Engineer: The target is bacterial dTDP-4-dehydrorhamnose 3,5-epimerase.

Target sequence: MKITATKIAGAYIVKREPFADERGTFSRMFCRRELEAVGLCGEIAQMNLSTNRYKGTLRGLHTQFGDAAEDKLVMCIQGEIFDVCVDVRKDSPTYLQWVGETLSAENGIGLYVPKGCAHGYLTLTDNTQVLYLVTQYYTPDTEVGYRFDDPAFGIVWPMVPPYIMSEKDKNWG

Starting nanobody, numbered sequentially: QVQLVETGGGLVQPGGSLRLSCTASGFDFSIKLMTWYRQAPGKQRELVAVITSSGGSTNYTDSVRGRFTISRDNTKNMVYLQMNSLKPEDTAVYYCNVNNSNSWGQGTQVTVSS

Folding the sequences together gives this model.
Amino acid sequence: MKITATKIAGAYIVKREPFADERGTFSRMFCRRELEAVGLCGEIAQMNLSTNRYKGTLRGLHTQFGDAAEDKLVMCIQGEIFDVCVDVRKDSPTYLQWVGETLSAENGIGLYVPKGCAHGYLTLTDNTQVLYLVTQYYTPDTEVGYRFDDPAFGIVWPMVPPYIMSEKDKNWG
Amino acid sequence: QVQLVETGGGLVQPGGSLRLSCTASGFDFSIKLMTWYRQAPGKQRELVAVITSSGGSTNYTDSVRGRFTISRDNTKNMVYLQMNSLKPEDTAVYYCNVNNSNSWGQGTQVTVSS
């Protein structure tokens, strides 16, 4: 895997490196050793699959705080999404800044979202599948959300609203 | 180092057209979202248009929707803004950007005046 730092400390672009032949490709999607070599957590607690029927579906922004704080490795295994990490660590030099990446099955780009950052995404195609590797158990009592359109973040979403969202995600605030 | 060079601005009459260009270097252009921003005198810099890395999705601020078109050429590391039906309120310095970064070019001046 090729692991590249972003402007947000602890947030990394994780690119798959496929090995191709006439039958197709083989690529490593996760490697504990490679993540730990750059100081990232490789101790996965849960692997989750999110599926979305329609493009223009927005999930997030979410984080878990305290002892339940988690790192996430987010990968798109079908379709294309725009994936966002927002730095909500009050002592960070990049506080309230965001990075966004286009994740697709074809481009092999994933995003590592560190503890103390909020995460969300917008689907760019129908029938998307998003795979999460997370370092902590889901702990709903510690989940907080942030509005996708909070002007303090200034997130630039690559589709025209309105988006398909849960009521929970519409009402962070 | 990220480098962004905007060109194509100028003076134009209301209803006229301009095409802005941005040459980008110092990053993997083909995997990055690109944006156009503008800043009028005495105002905050505002988003104008956004395009995904593949060019498959675009978005615009309401005031330019239907008049402006963002596009990109990943073989040339270029992003464009076609501006039609220009209005005096479109007068600003226009900037391209990658992923809301702190790296800015000098911009290109667009002036819409009769």

Analyst: All structures and binding outcomes here are computed predictions, not measurements.

Engineer: What does L33A/S54F do to the nanobody?

Analyst: In CDR1, L33 rests against target F82 and P158, while S54 in CDR2 grazes target E80. The mutant ranks worse, with no reliable pose. Alanine may leave a hydrophobic gap, though the bulky phenylalanine could also be responsible.

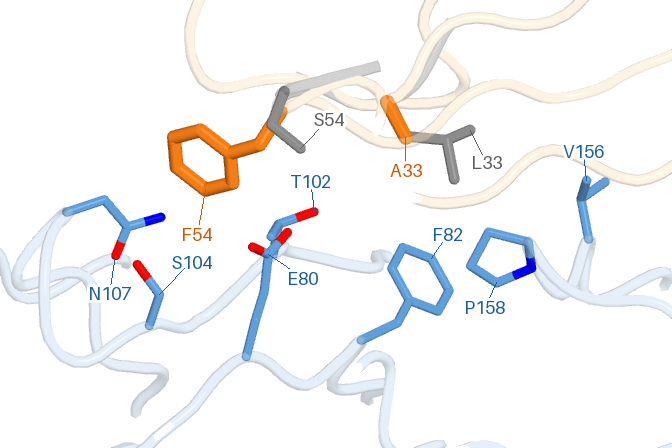
L33A/S54F is overlaid on the earlier pose near target E80, F82 and P158, with old side chains gray, new ones orange and target residues blue. These views use one predicted model apiece and draw its polar contacts as dashes; the text counts only contacts that most of the models share.

Engineer: And T35F/N59W?

Analyst: T35 in CDR1 brushes target V156, and N59 in CDR2 hydrogen-bonds to the target backbone at W157, M159 and V160. This pair ranks worse and cannot be placed confidently. Tryptophan probably cannot reproduce the small amide's bonds, and either ring might crowd the loop.

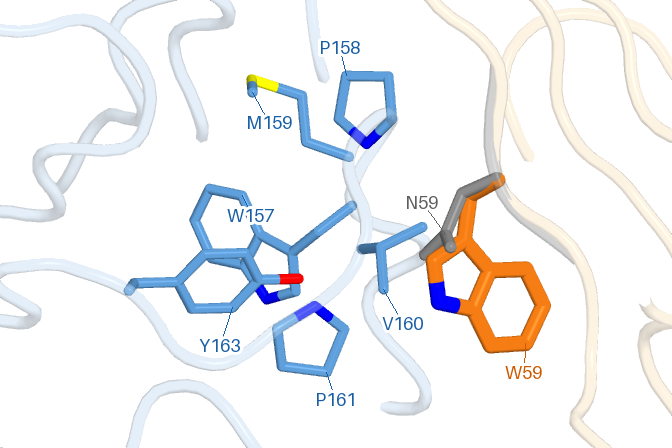
N59W is overlaid on the earlier pose beside target W157 through V160.

Engineer: How about L33P/T35S?

Analyst: Binder L33 touches target F82 and P158, and T35 just reaches V156. The result ranks worse, leaving the pose uncertain. Proline could distort CDR1, but its effect is not separated from serine's.

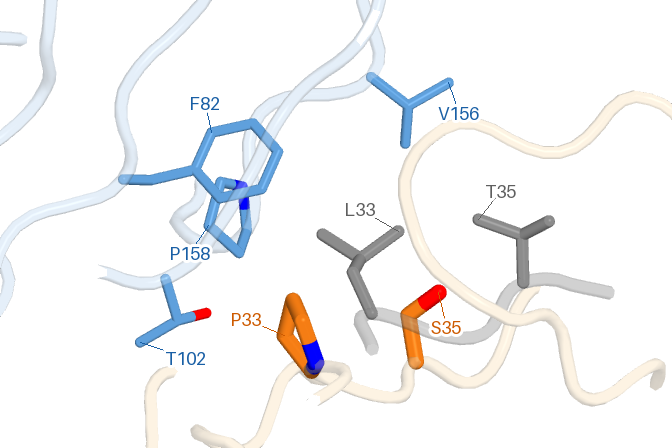
L33P/T35S appears with target F82, V156 and P158.

Engineer: What happens with I31V/S57R?

Analyst: I31 in CDR1 lightly touches target E101 and I109, while S57 in CDR2 sits against target P158. The mutant ranks worse than the start. No dependable pose emerges, so crowding by the long arginine is only a guess.

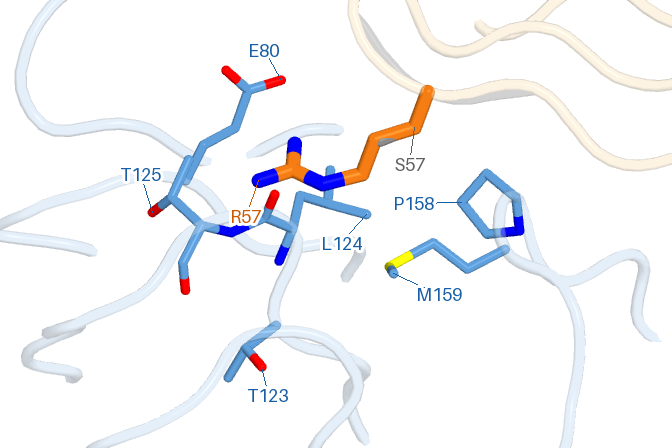
S57R is overlaid on the earlier pose near target L124 and P158.

Engineer: And L33F/N59T?

Analyst: These replace the binder leucine on target F82 and P158 and the asparagine bonded to the target's loop backbone. It ranks worse, without a trustworthy pose. Phenylalanine may be too large, or threonine too short to make those bonds.

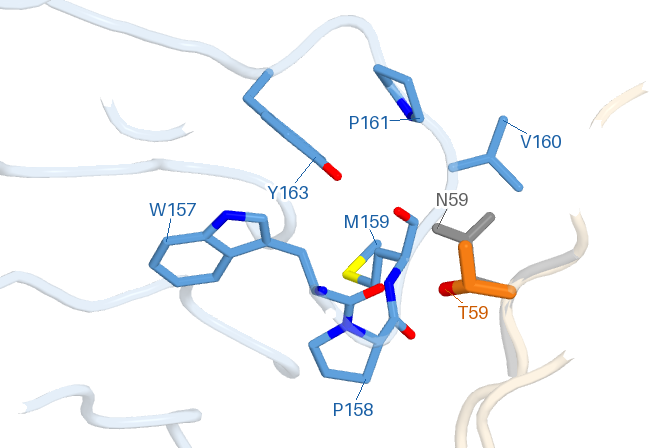
N59T is overlaid on the earlier pose alongside target W157, M159 and V160.

Engineer: What about V50L/N59L?

Analyst: V50 in CDR2 lies against target V156 and P158, on the loop that binder N59 bonds to. Together the leucines rank worse, and their placement is unresolved. Leucine's side chain cannot hydrogen-bond, which plausibly matters at 59.

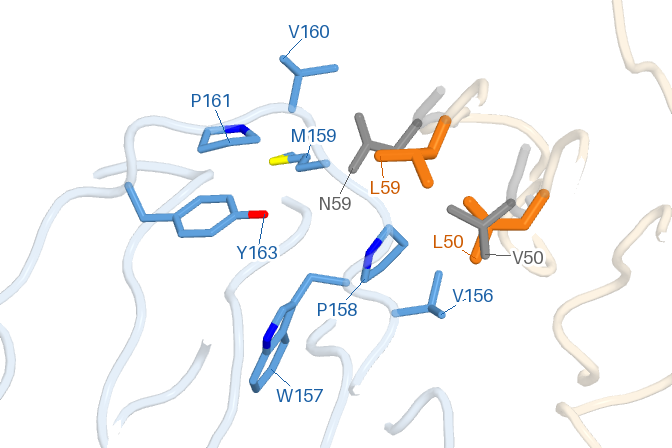
V50L/N59L is shown with target V156 through V160.

Engineer: How does N59I fare alone?

Analyst: Replacing just the amide that bonds to target W157, M159 and V160 ranks worse and yields no convincing pose. All four replacements tried here lack that amide, suggesting that the target's exposed backbone needs a well-placed polar partner.

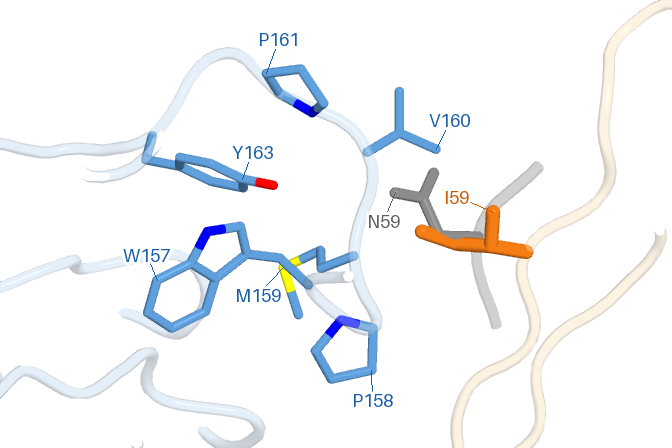
N59I is shown beside target W157, M159 and V160.

Engineer: And V50L alone?

Analyst: The binder's valine contacts target V156 and P158. Leucine ranks worse, again with no settled pose. Since both are hydrophobic, the likely issue is shape, with little room for an extra carbon.

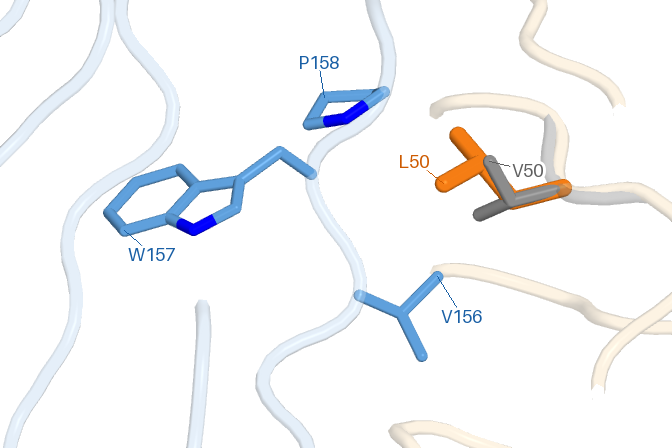
V50L is overlaid on the earlier pose near target V156, W157 and P158.

Engineer: What does N100S/S101Y do in CDR3?

Analyst: Binder N100 leans on target W98 and bonds through its backbone to target K7, which binder S101 skims. This mutant ranks far better and becomes the working design. S100 makes a backbone-to-backbone hydrogen bond with target K7 and also bonds to target E101, while Y101 only grazes target A5 and K7. Binder N99 gains bonds to target K7 and W98, and framework R65 leaves target V160. The smaller serine may let CDR3 settle closer, though neither mutation is tested alone.

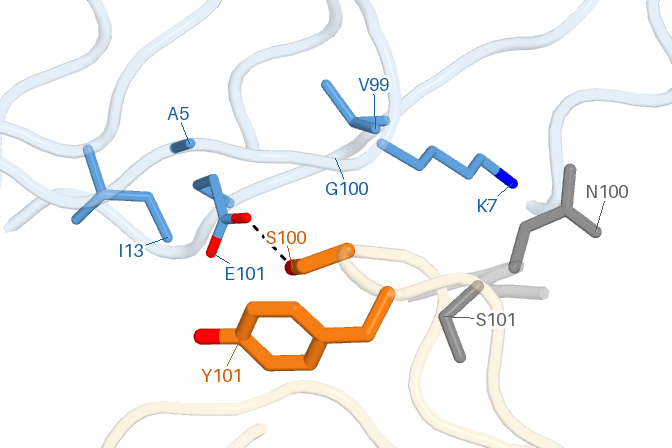
N100S/S101Y appears near target A5, K7 and E101, with the old binder overlaid on the new pose.

Engineer: From there, how does S53D/S57R do?

Analyst: In CDR2, S53 brushes target E80 and T102, and S57 now bonds to the backbone of target P158. The pair ranks far worse, with no credible pose. Aspartate may be repelled by E80, and arginine may fit poorly, as both mutants carrying it lose ground.

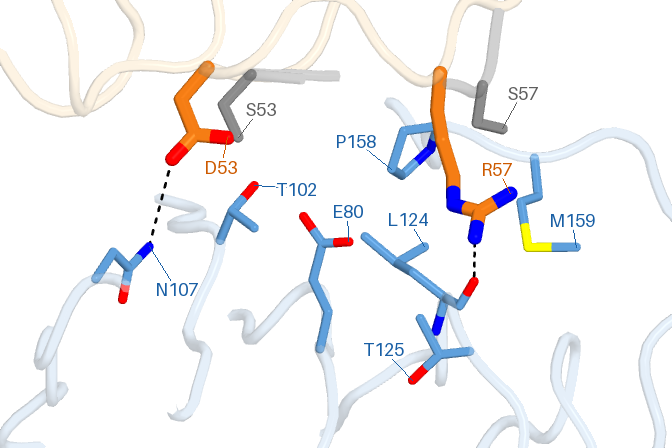
S53D/S57R is shown with target E80, T102 and P158.

Engineer: What about K32H?

Analyst: K32 in CDR1 forms a salt bridge with target E101. Histidine ranks far better and is carried forward. It hydrogen-bonds to E101, while binder N102 gains contact with target K7 and binder N99 loses its bond to target G100. A compact partner may suit this glutamate better than a long, flexible lysine, although the contacts hardly explain so large a gain.

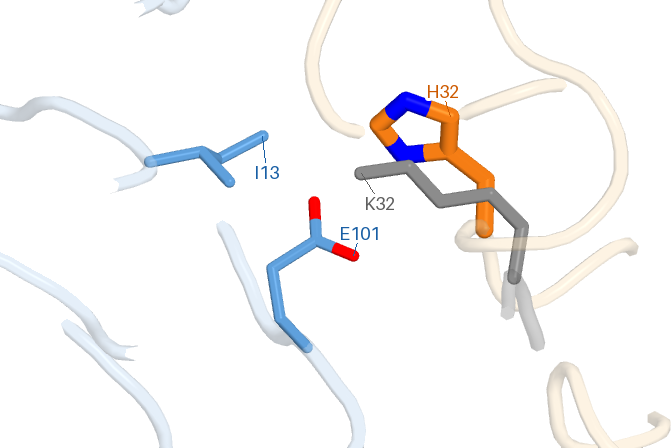
K32H is shown beside target I13 and E101.

Engineer: And S57Y/T58F?

Analyst: Binder S57 bonds to the backbone of target P158, and its neighbor T58 skims target P158 and M159. The mutant ranks better, so both mutations join the working design. Y57 bonds to the backbone of target L124 and lies against L124, P158 and M159, while the backbone of F58 pairs with that of P158. Binder L33 trades target P158 for W98 and a backbone bond to E101, binder H32 settles against E101, and binder N59 loses target M159. Tyrosine plausibly covers surface that serine cannot reach, but the credit belongs to the pair.

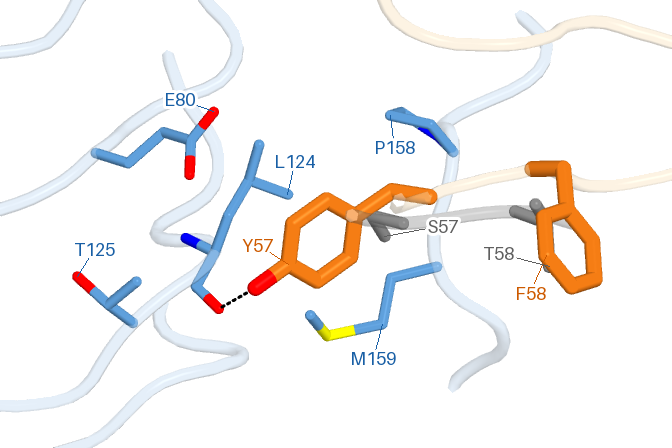
S57Y/T58F appears with target L124, P158 and M159.

Engineer: How does V50P compare?

Analyst: Binder V50 still touches target V156 and P158. Proline ranks far worse. It keeps only V156, and contacts vanish between binder L33 and target W98, binder N59 and target V156, and binder N99 and target V99. Such scattered losses suggest that proline disturbs the strand supporting the binding face.

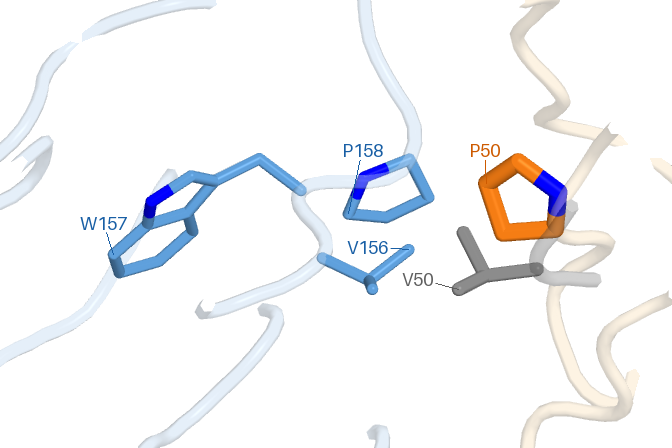
V50P is shown with target V156, W157 and P158.

Engineer: What happens with I31Q/V50T?

Analyst: Binder I31 now rests on target I109, and V50 on target V156 and P158. This one ranks far worse and adopts a different pose. Q31 touches target I109 and N107, bonding to the latter through its backbone. T50 bonds to the backbone of target P158 but loses V156. The added hydrogen bonds apparently do not compensate for making two hydrophobic positions polar.

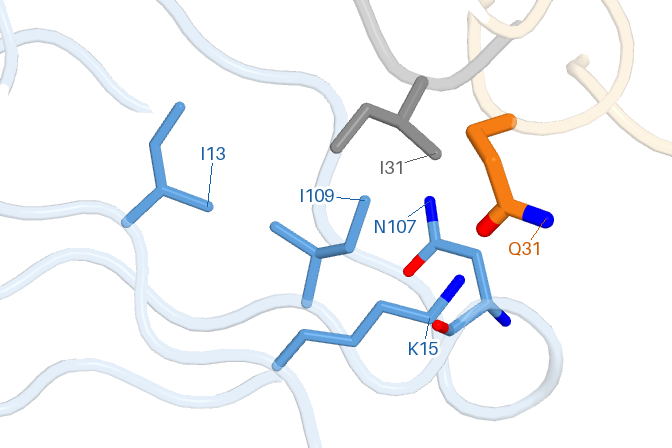
I31Q is shown near target N107 and I109.

Engineer: And H32N/S100N?

Analyst: Binder H32 and S100 both hydrogen-bond to target E101, and S100 also contacts target T6 and K7. Changing both ranks far worse. N32 reaches E101 only through its backbone, while N100 keeps K7 but trades T6 and E101 for target V99 and G100. Elsewhere, binder D28 switches from target K15 to K2, Y57 shifts from target M159 to E80, and V50 loses target P158. Poorer pairing with E101 is a likely cause.

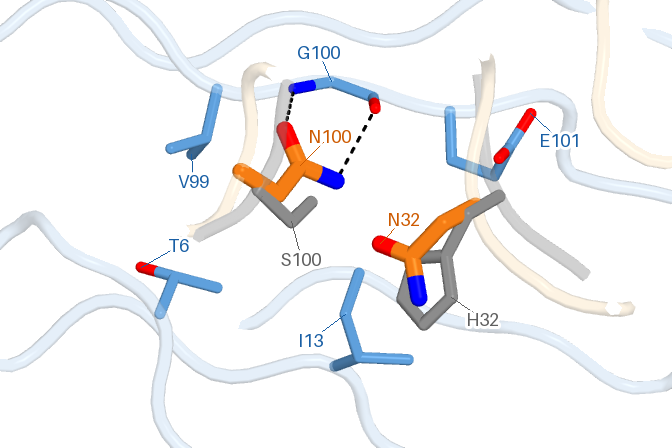
H32N/S100N appears with target T6, V99, G100 and E101.

Engineer: What does D28E/L33N do?

Analyst: In CDR1, D28 forms a salt bridge with target K15, while L33 contacts target F82 and W98 and bonds through its backbone to E101. The mutant ranks worse. E28 bridges to both target K2 and K15. N33 keeps F82 and bonds to target T102 but loses W98 and E101, and binder H32 no longer presses against E101. Losing leucine from an aromatic patch may outweigh the extra salt bridge.

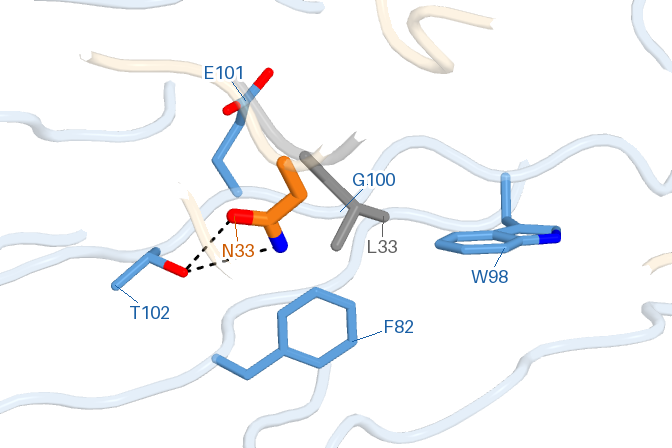
L33N is shown among target F82, W98, E101 and T102.

Engineer: Which design ranks best overall?

Analyst: The one carrying K32H/S57Y/T58F/N100S/S101Y, which ranks far better than the start and has a confidently predicted interface.

Its sequence: QVQLVETGGGLVQPGGSLRLSCTASGFDFSIHLMTWYRQAPGKQRELVAVITSSGGYFNYTDSVRGRFTISRDNTKNMVYLQMNSLKPEDTAVYYCNVNSYNSWGQGTQVTVSS

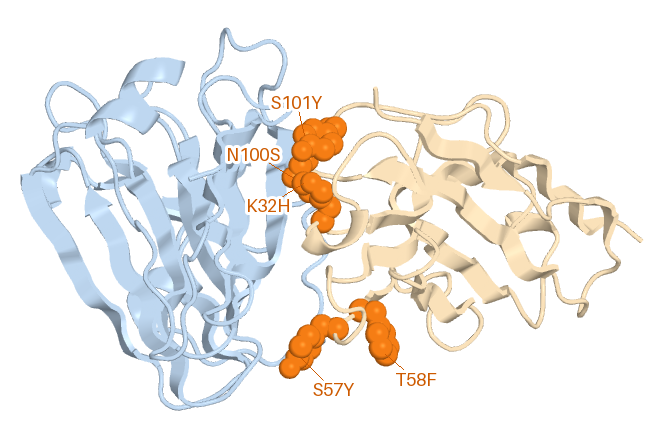
The final complex shows the target in pale blue and the binder in pale orange, with mutated side chains as orange spheres.

Engineer: What does this target want from a binder?

Analyst: The predictions favor compact polar partners for target E101, namely binder H32 and S100, with the CDR3 backbone bonding to target K7. They favor well-fitted hydrophobic side chains: binder L33 on target F82 and W98, I31 on target I109, and V50 on target V156 and P158. Along the target's loop backbones, they favor an amide at binder position 59 and the aromatic pair Y57 and F58.

They disfavor leucine or proline at 50 and losing the asparagine at 59. Less certainly, because the evidence comes from paired mutations, they disfavor replacing L33, putting arginine at 57 or aspartate at 53, and making 31 and 50 polar.